A nanobody against an extracellular solute-binding protein

An arginine on a helix stood out at this site, ringed by acidic and aromatic side chains from the starting nanobody's CDR3. It belonged to the target, an extracellular solute-binding protein from Pseudomonadota.

Target: MPEAITPNWLGVDVYSTVLAYRADKFKDNGPKSWADFWDVKKFPGRRCLRRSPLDTLEQALLADGVPLDKLYPLDVDRAFKSLDKIKPHINIWWTSGAQAMQAIQSGDVDMISTWNGRAQAAKDGGAPVTIVWNQGLYSIEGWGIPKGTPRADAAKQFVRFCADAKRQALLTRTLAYGPTNKKAFETISKERATLLPTAPDNIRDMKLPSPQWWEANRQKVTERFNSWIIS

Starting nanobody: QVKLQESGGGLVQPGESLTLSCAVSVRLFSFHRLGWYRQAPGKQREMVASITIIGITNYLDSVKGRFTVSRDNTKNTVKLQMNSLKPEDTAIYYCNARFRDPYDYDDYWGQGTQVTVSS

Co-folded model of the target and the binder:
């Protein structure tokens, strides 16, 4: 993944914010897009979103029909108008991964925006949770090498070791999150690969949020969101 | 919720061995780090041993060479092999797991298991 490599940062893992729903509520007919999530008539039930503008504005625009490839720059006014429509129907605005996991695992909500690792952990714990990869928003977690690090050469060698396709395959056998190296999928079992955000079938329909747009706009959008959520 | 359940504590004589086990309710690869802490009466909780997702271990200096931490991803268990036990090892031992989130993390703790090494 080309976006995983920068001068002082090497992407090692991919996380995603995904739609997930309770299969005991919906079986195979749960929401499969953010437009579905916004459609309270077609998909009745308790809803949960993140109490943060990050990912949430993108989801609101996707729900309003903005194509995945035309999200950025975000139309903030349009995003908040879309959020106005769903706000009365959100039962929980989560602030931590633990809260998100508890909400879907316990059945306090029927559908949720959550990190894929938390949805998978709820499923591992026995909850009938279905993860929807369509319109997921992925982010890249990596190992950076801070300036002035003692043994920077050794640290860079370790990071490159972890980035190797065969080593990432070994890491993935113990992780819910996908490797950033496509060659790693050549050595992963097919069953395990379908659980990963970087699996070809899963990542095809996902989007990397623009870090440049968010760096320039995060403060003012966050101030607006914080005022909006309490109004 | 994530649940951690310790077992294997007890009363032993100096020089004997114990194996602590921690059953984890979700797959171990959901965690950055797994390990064991201990707390003796009137003392602060201290890290004894940890193991990362890629198998890197760390140990408290006073237990190096005597204790070994391991993980079994198939059985969702974390173990602490404690050899050559000393009275100073007497404490409540807690299993700890640090959940892997993109921008923050949660620590999960077991209820603890008592290890007593008689003097």
């Amino acid at each position: 993944m080309p976006e995983a490599i920068t001068p002082n940062w090497l992407g090692v893992d991919v996380y995603s914010t995904v739609l997930a729903y309770r299969a005991d509520k919906f079986k195979d007919n749960g929401p499969k897009s953010w437009a579905d999530f916004w459609d309270v008539k077609k998909f009745p039930g308790r809803r949960c979103l993140r109490r943060s503008p990050l990912d949430t504005l993108e989801q609101a625009l996707l729900a309003d029909g903005v194509p995945l490839d035309k999200l950025y720059p975000l139309d903030v006014d349009r995003a908040f108008k879309s959020l106005d429509k769903i706000k009365p129907h959100i039962n929980i605005w989560w602030t931590s991964g633990a809260q998100a996991m508890q909400a879907i695992q316990s059945g306090d909500v029927d559908m949720i925006s959550t990190w894929n690792g938390r949805a998978q952990a709820a499923k591992d714990g026995g909850a009938p949770v279905t993860i929807v990869w369509n319109q997921g928003l992925y982010s890249i977690e990596g190992w950076g090498i801070p300036k002035g690090t003692p043994r920077a050469d050794a640290a860079k060698q370790f990071v490159r070791f972890c980035a190797d396709a065969k080593r990432q395959a070994l890491l993935t056998r113990t992780l819910a999150y996908g490797p950033t190296n496509k060659k790693a999928f050549e050595t992963i079992s097919k069953e395990r690969a379908t659980l990963l955000p970087t699996a070809p079938d899963n990542i095809r329909d996902m989007k990397l949020p623009s870090p440049q747009w968010w760096e320039a706009n995060r403060q003012k959008v966050t101030e607006r969101f914080n005022s909006w959520i309490i109004s | 919720q994530v649940k951690l359940q310790e077992s294997g504590g007890g009363l032993v004589q100096p020089g004997e061995s114990l194996t602590l086990s921690c059953a984890v309710s979700v797959r171990l690869f959901s965690f950055h780090r797994l390990g064991w802490y201990r707390q003796a009466p009137g003392k602060q909780r201290e890290m004894v041993a940890s193991i990362t997702i890629i198998g890197i271990t760390n140990y408290l200096d006073s237990v190096k060479g005597r204790f070994t931490v391991s993980r079994d991803n198939t059985k969702n268990t974390v173990k602490l092999q404690m050899n050559s036990l000393k009275p100073e090892d007497t404490a409540i031992y807690y299993c700890n797991a640090r959940f892997r989130d993109p921008y923050d993390y949660d620590d999960y703790w077991g209820q603890g298991t008592q290890v007593t090494v008689s003097s």

Numbering runs sequentially along each chain, without an antibody scheme. That arginine was R118, and nearby strands supplied target D13, Y15, W115 and E141. All structures and binding outcomes here were computed, not measured. Each design was compared with its parent, the best design up to that point.

The first design was S30D/I56E/D104E. Binder S30 in CDR1 had grazed target A121, D124 and T174, I56 in CDR2 had rested on target F158, and D104 in CDR3 had no lasting partner. The prediction was a better binder, which became the parent. The pose shifted: D30 packed against A121 and the like-charged D124, E56 lost steady contact, and E104 brushed target W115. These contacts did not readily explain the gain.

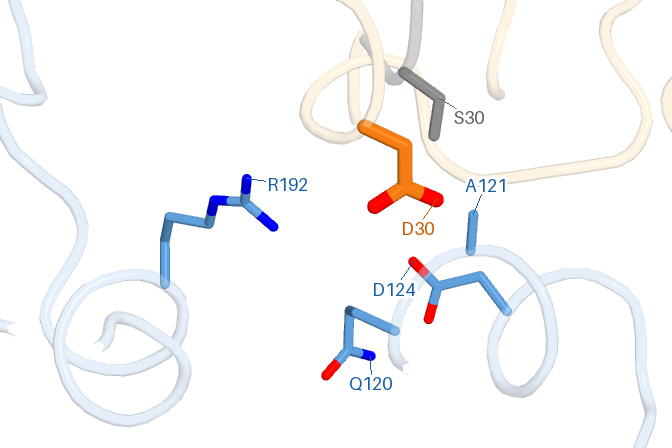
S30D beside target A121 and D124, with the old side chain gray, the new one orange and target residues blue. Only one of the repeated predictions is pictured each time, with dashes for its possible hydrogen bonds; the text follows the consensus of the predictions, so the two can differ.

In H32N/F99Y/P102G, CDR1's H32 had lain against target W143, while in CDR3, F99 had covered target G117, R118 and A121, and P102 had met target Y15 and W115. Predicted binding was greatly diminished, and no reliable pose emerged. Glycine may have loosened the loop while removing proline's contact with the aromatic rings.

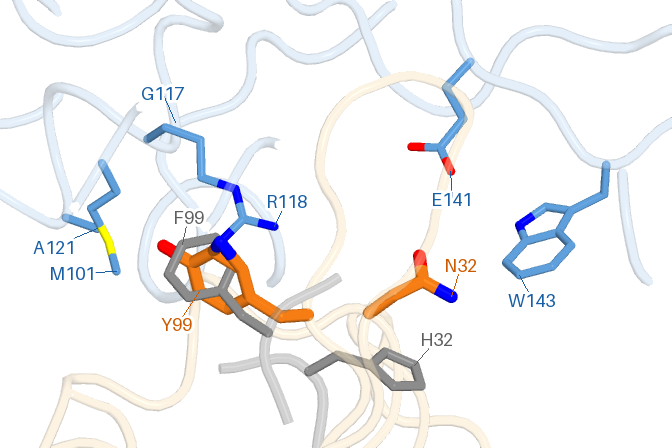
F99Y and H32N with target R118, A121 and W143.

F99L/P102R/Y103I/D106G replaced the same F99 and P102, along with binder Y103, which had skimmed target E141, and D106, which had formed a salt bridge with target R118. This made for a far worse predicted binder that could not be placed with confidence. Losing an acid and adding an arginine plausibly suited the positive R118 poorly.

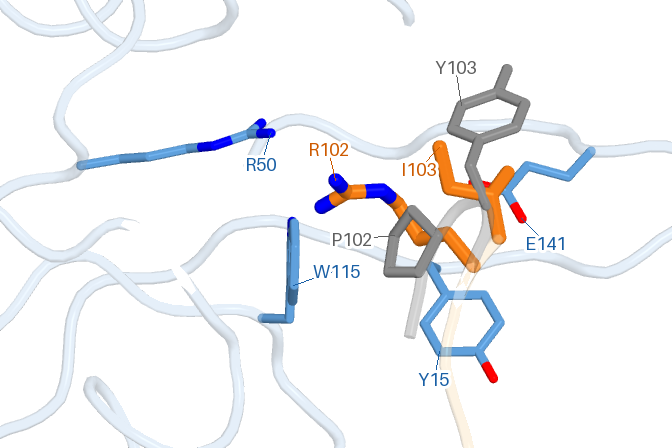
P102R and Y103I near target Y15, W115 and E141, overlaid on the parent's pose.

R100I/D101M altered two charges in CDR3. Binder R100 had paired with target D13 and E141 and touched W143, while D101 had packed against target W115 and paired with R118. Carrying these substitutions, the binder was expected to be much weaker than the parent. Its pose was uncertain, perhaps because nonpolar side chains could replace none of those salt bridges.

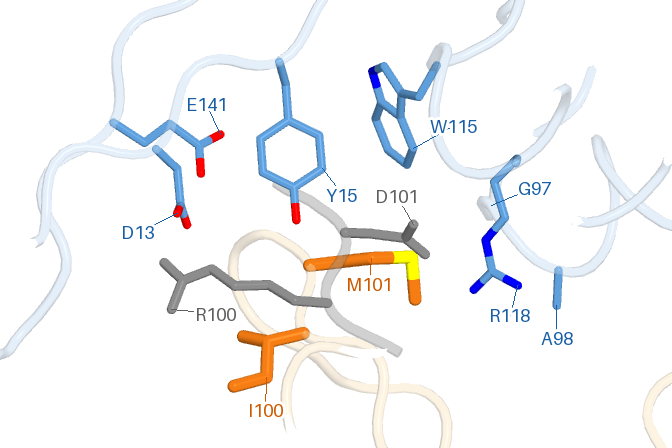
R100I and D101M near target D13, W115, R118 and E141, overlaid on the parent's pose.

Next came D30S/F99Y/D101E, at binder residues that had touched target A121 and D124, the helix around R118, and W115 and R118, respectively. The result was a worse predicted binder, without a dependable pose. F99Y added only a hydroxyl and D101E only a methylene, so the fit near R118 may have been tight, although the reversion at 30 could also have contributed.

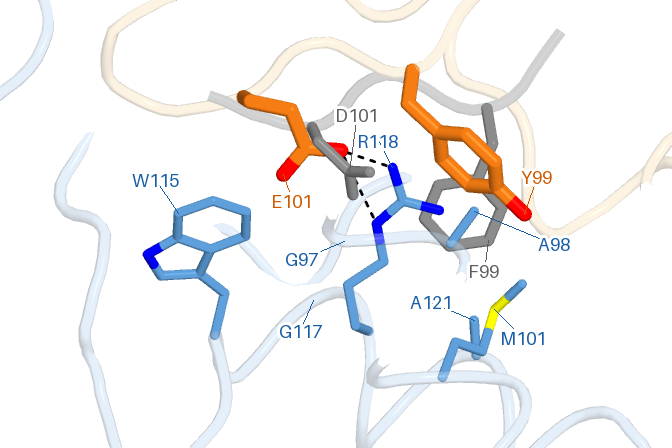
D101E and F99Y with target W115, R118 and A121.

V26N/R27K/F29Y/I54A reworked CDR1 and CDR2. Binder V26 and R27 had leaned on target D124, with R27 forming a salt bridge there but lying near the like-charged target R192. F29 had packed against R192, and I54 had no stable contact. Modelled binding was greatly enhanced, and this became the parent.

The pose moved again. N26 hydrogen-bonded to the backbone of target A121, K27 stayed against D124, Y29 reached I188 as well as R192, and A54 lightly met target P179 to N181 and A184. Binder D30 now paired with R192. The added polar contacts and reduced repulsion may have helped, but no substitution could be credited alone.

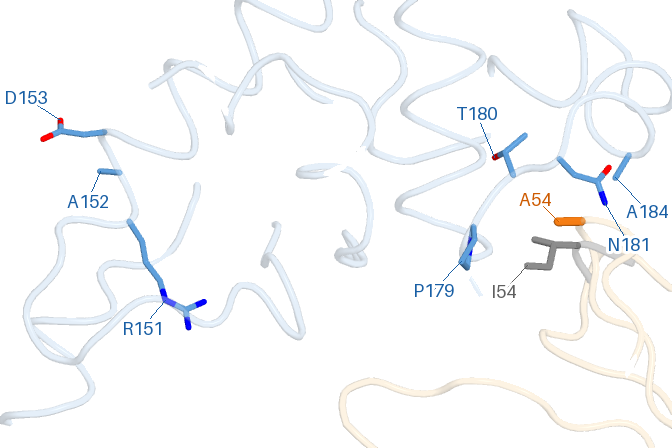
I54A with target P179, T180, N181 and A184.

D30L/A54L/F99D/P102N changed the binder's partners for target R192, the patch around A184, the R118 helix, and Y15 and W115. It made for a much poorer predicted binder with no trustworthy pose. Leucine could not keep D30's salt bridge, and polar residues at 99 and 102 probably gave up useful packing.

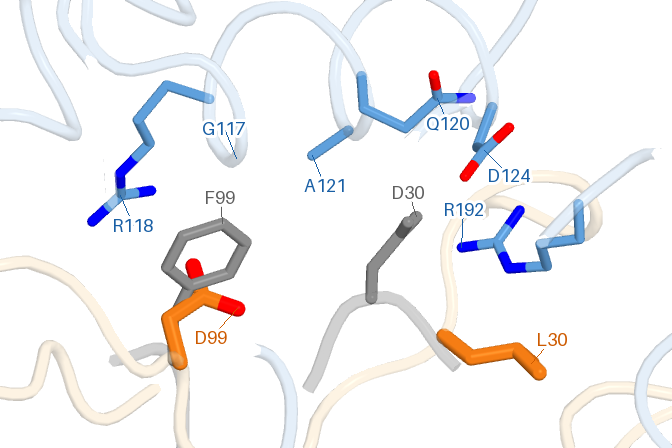
D30L and F99D near target R118, A121 and R192, overlaid on the parent's pose.

In Y29F/P102F/D106L, binder Y29 had rested on target I188 and R192, P102 on Y15 and W115, and D106 had paired with R118. The binder was predicted to be far weaker than the parent, and its placement was unresolved. Phenylalanine may have been too bulky for proline's spot, and leucine offered R118 no countercharge.

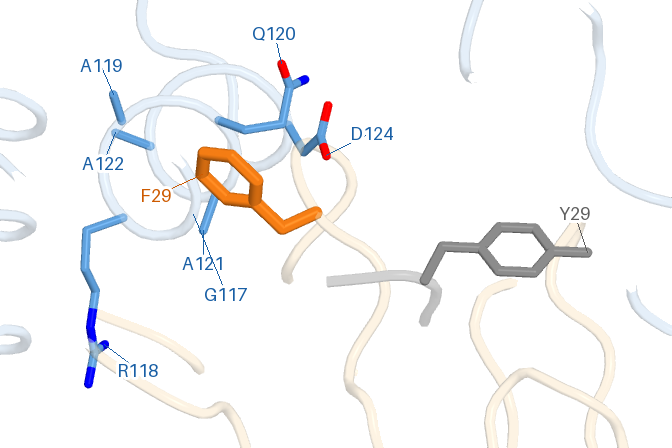
Y29F near target Q120, A121 and D124, overlaid on the parent's pose.

D30S/Y103D replaced the binder's acidic partner for target R192 and a tyrosine that now packed against target E141 and hydrogen-bonded to it through its backbone. The prediction was a far worse binder. In a shifted pose, S30 only skimmed target A121, D124, T174 and L175, and D103 held no steady contact. The lost salt bridge and an acid introduced near E141 were both plausible causes.

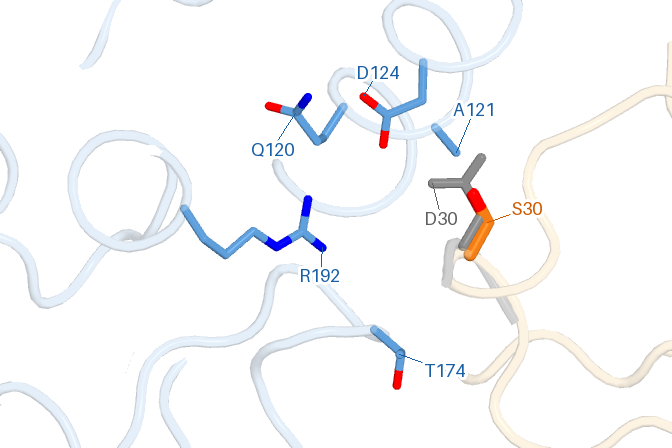
D30S with target A121, D124, T174 and R192.

Y29F/A54H/F99L/D101I involved binder Y29 against target R192, A54 near target A184, and F99 and D101, both in contact with target R118. Computed binding fell sharply, leaving no credible pose. Removing both the ring and the charge beside R118 may have been costly.

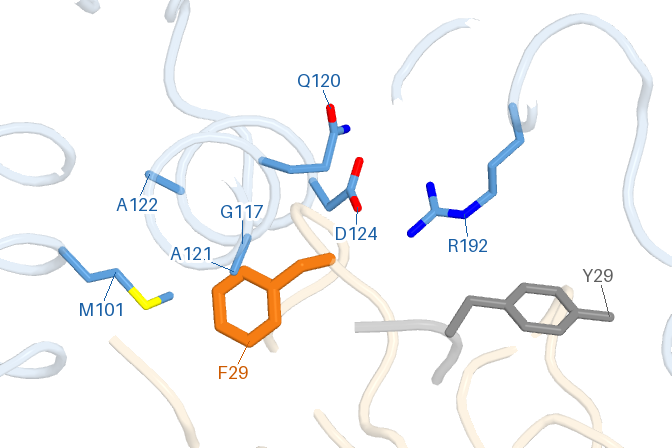
Y29F near target A121, D124 and R192, overlaid on the parent's pose.

N26T/P102G exchanged the asparagine bonded to target A121's backbone and the proline against target Y15 and W115. This made for a much worse predicted binder, with no settled pose. Threonine may have been too short for that hydrogen bond, but P102G had already appeared in a large loss and might have sufficed.

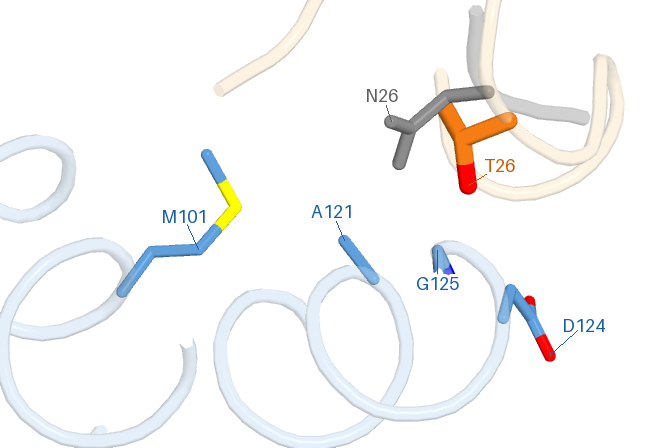
N26T with target A121, D124 and G125.

N26G/R100S/Y108W altered the same asparagine, binder R100, now paired with target D13, and CDR3's Y108, hydrogen-bonded to target R118. The binder was expected to be much weaker than the parent and could not be reliably positioned. Glycine had no side chain to offer A121, and serine had no charge for D13, either of which could have mattered.

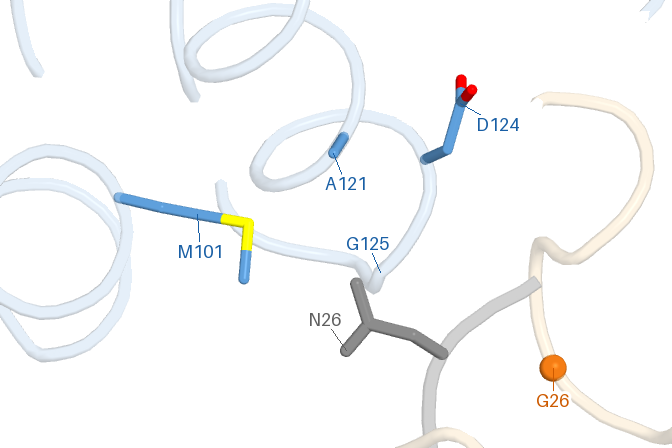
N26G with target A121, D124 and G125.

In Y29Q/D30E/G55F/P102T, binder Y29 and D30 had both engaged target R192, G55 in CDR2 had made no lasting contact, and P102 had met target Y15 and W115. The outcome was a far worse predicted binder with an uncertain pose. Glutamate kept the charge at 30, but the lost rings at 29 and 102, or the bulk at 55, may have disrupted the fit.

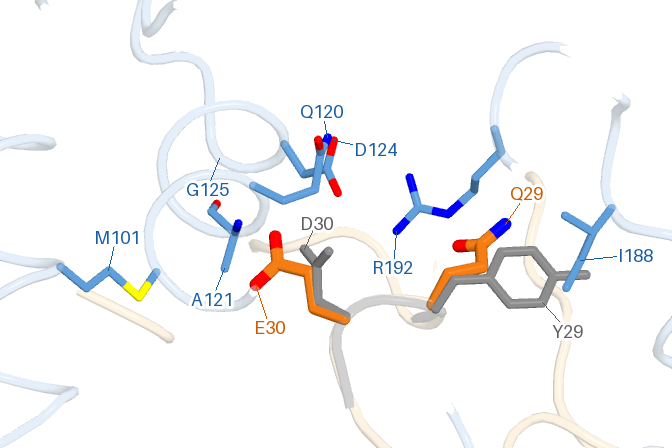
D30E and Y29Q near target D124, I188 and R192, overlaid on the parent's pose.

R100K/Y108I changed the binder's salt bridge to target D13 and its tyrosine hydrogen bond to target R118. Predicted binding was enhanced, and both substitutions were kept. K100 only brushed D13 and E141, and I108 had no persistent contact, but binder F99 gained packing against target M101, and D106 against R118. CDR3 may have settled more snugly while keeping a positive charge near the acids.

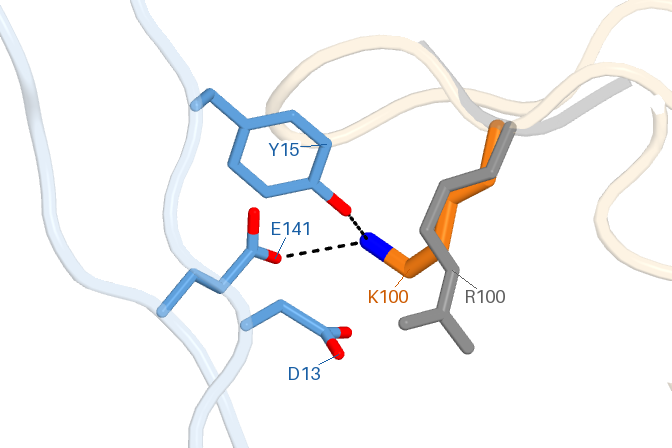
R100K with target D13, Y15 and E141.

That design was the best overall, predicted to bind far better than the start through a confidently modelled interface. It carried V26N/R27K/F29Y/S30D/I54A/I56E/R100K/D104E/Y108I.

Final nanobody: QVKLQESGGGLVQPGESLTLSCAVSNKLYDFHRLGWYRQAPGKQREMVASITIAGETNYLDSVKGRFTVSRDNTKNTVKLQMNSLKPEDTAIYYCNARFKDPYEYDDIWGQGTQVTVSS

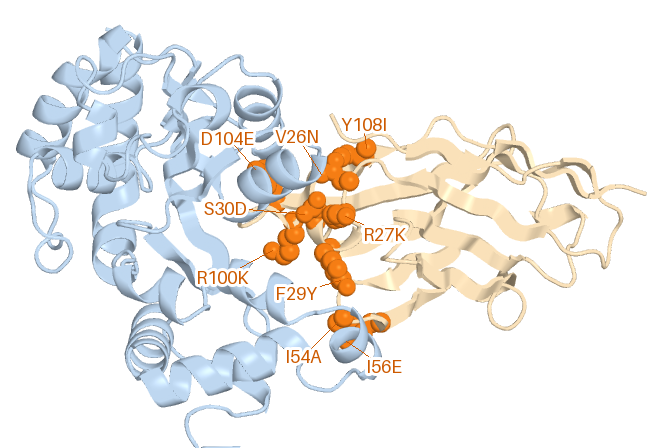
The final complex, with target pale blue, binder pale orange and side chains differing from the start as orange spheres.

The predictions favored a CDR3 with aspartates at 101 and 106 for target R118, phenylalanine at 99 against that helix, proline at 102 against target Y15 and W115, and tyrosine at 103 against target E141. Position 100 seemed to suit a positive residue, while 108 did not need its hydrogen bond. In CDR1, they favored asparagine at 26 for target A121's backbone, lysine at 27 against target D124, and tyrosine at 29 with aspartate at 30 for target R192. A small residue at binder 54 accompanied a backbone hydrogen bond to target A184, with binder I53 and framework R71 engaging target T187.

Substitutions always came in groups, so these preferences were inferences. The predictions argued most consistently against replacing binder F99, D101 or P102, even conservatively, and against removing the acids that faced target R118 and R192.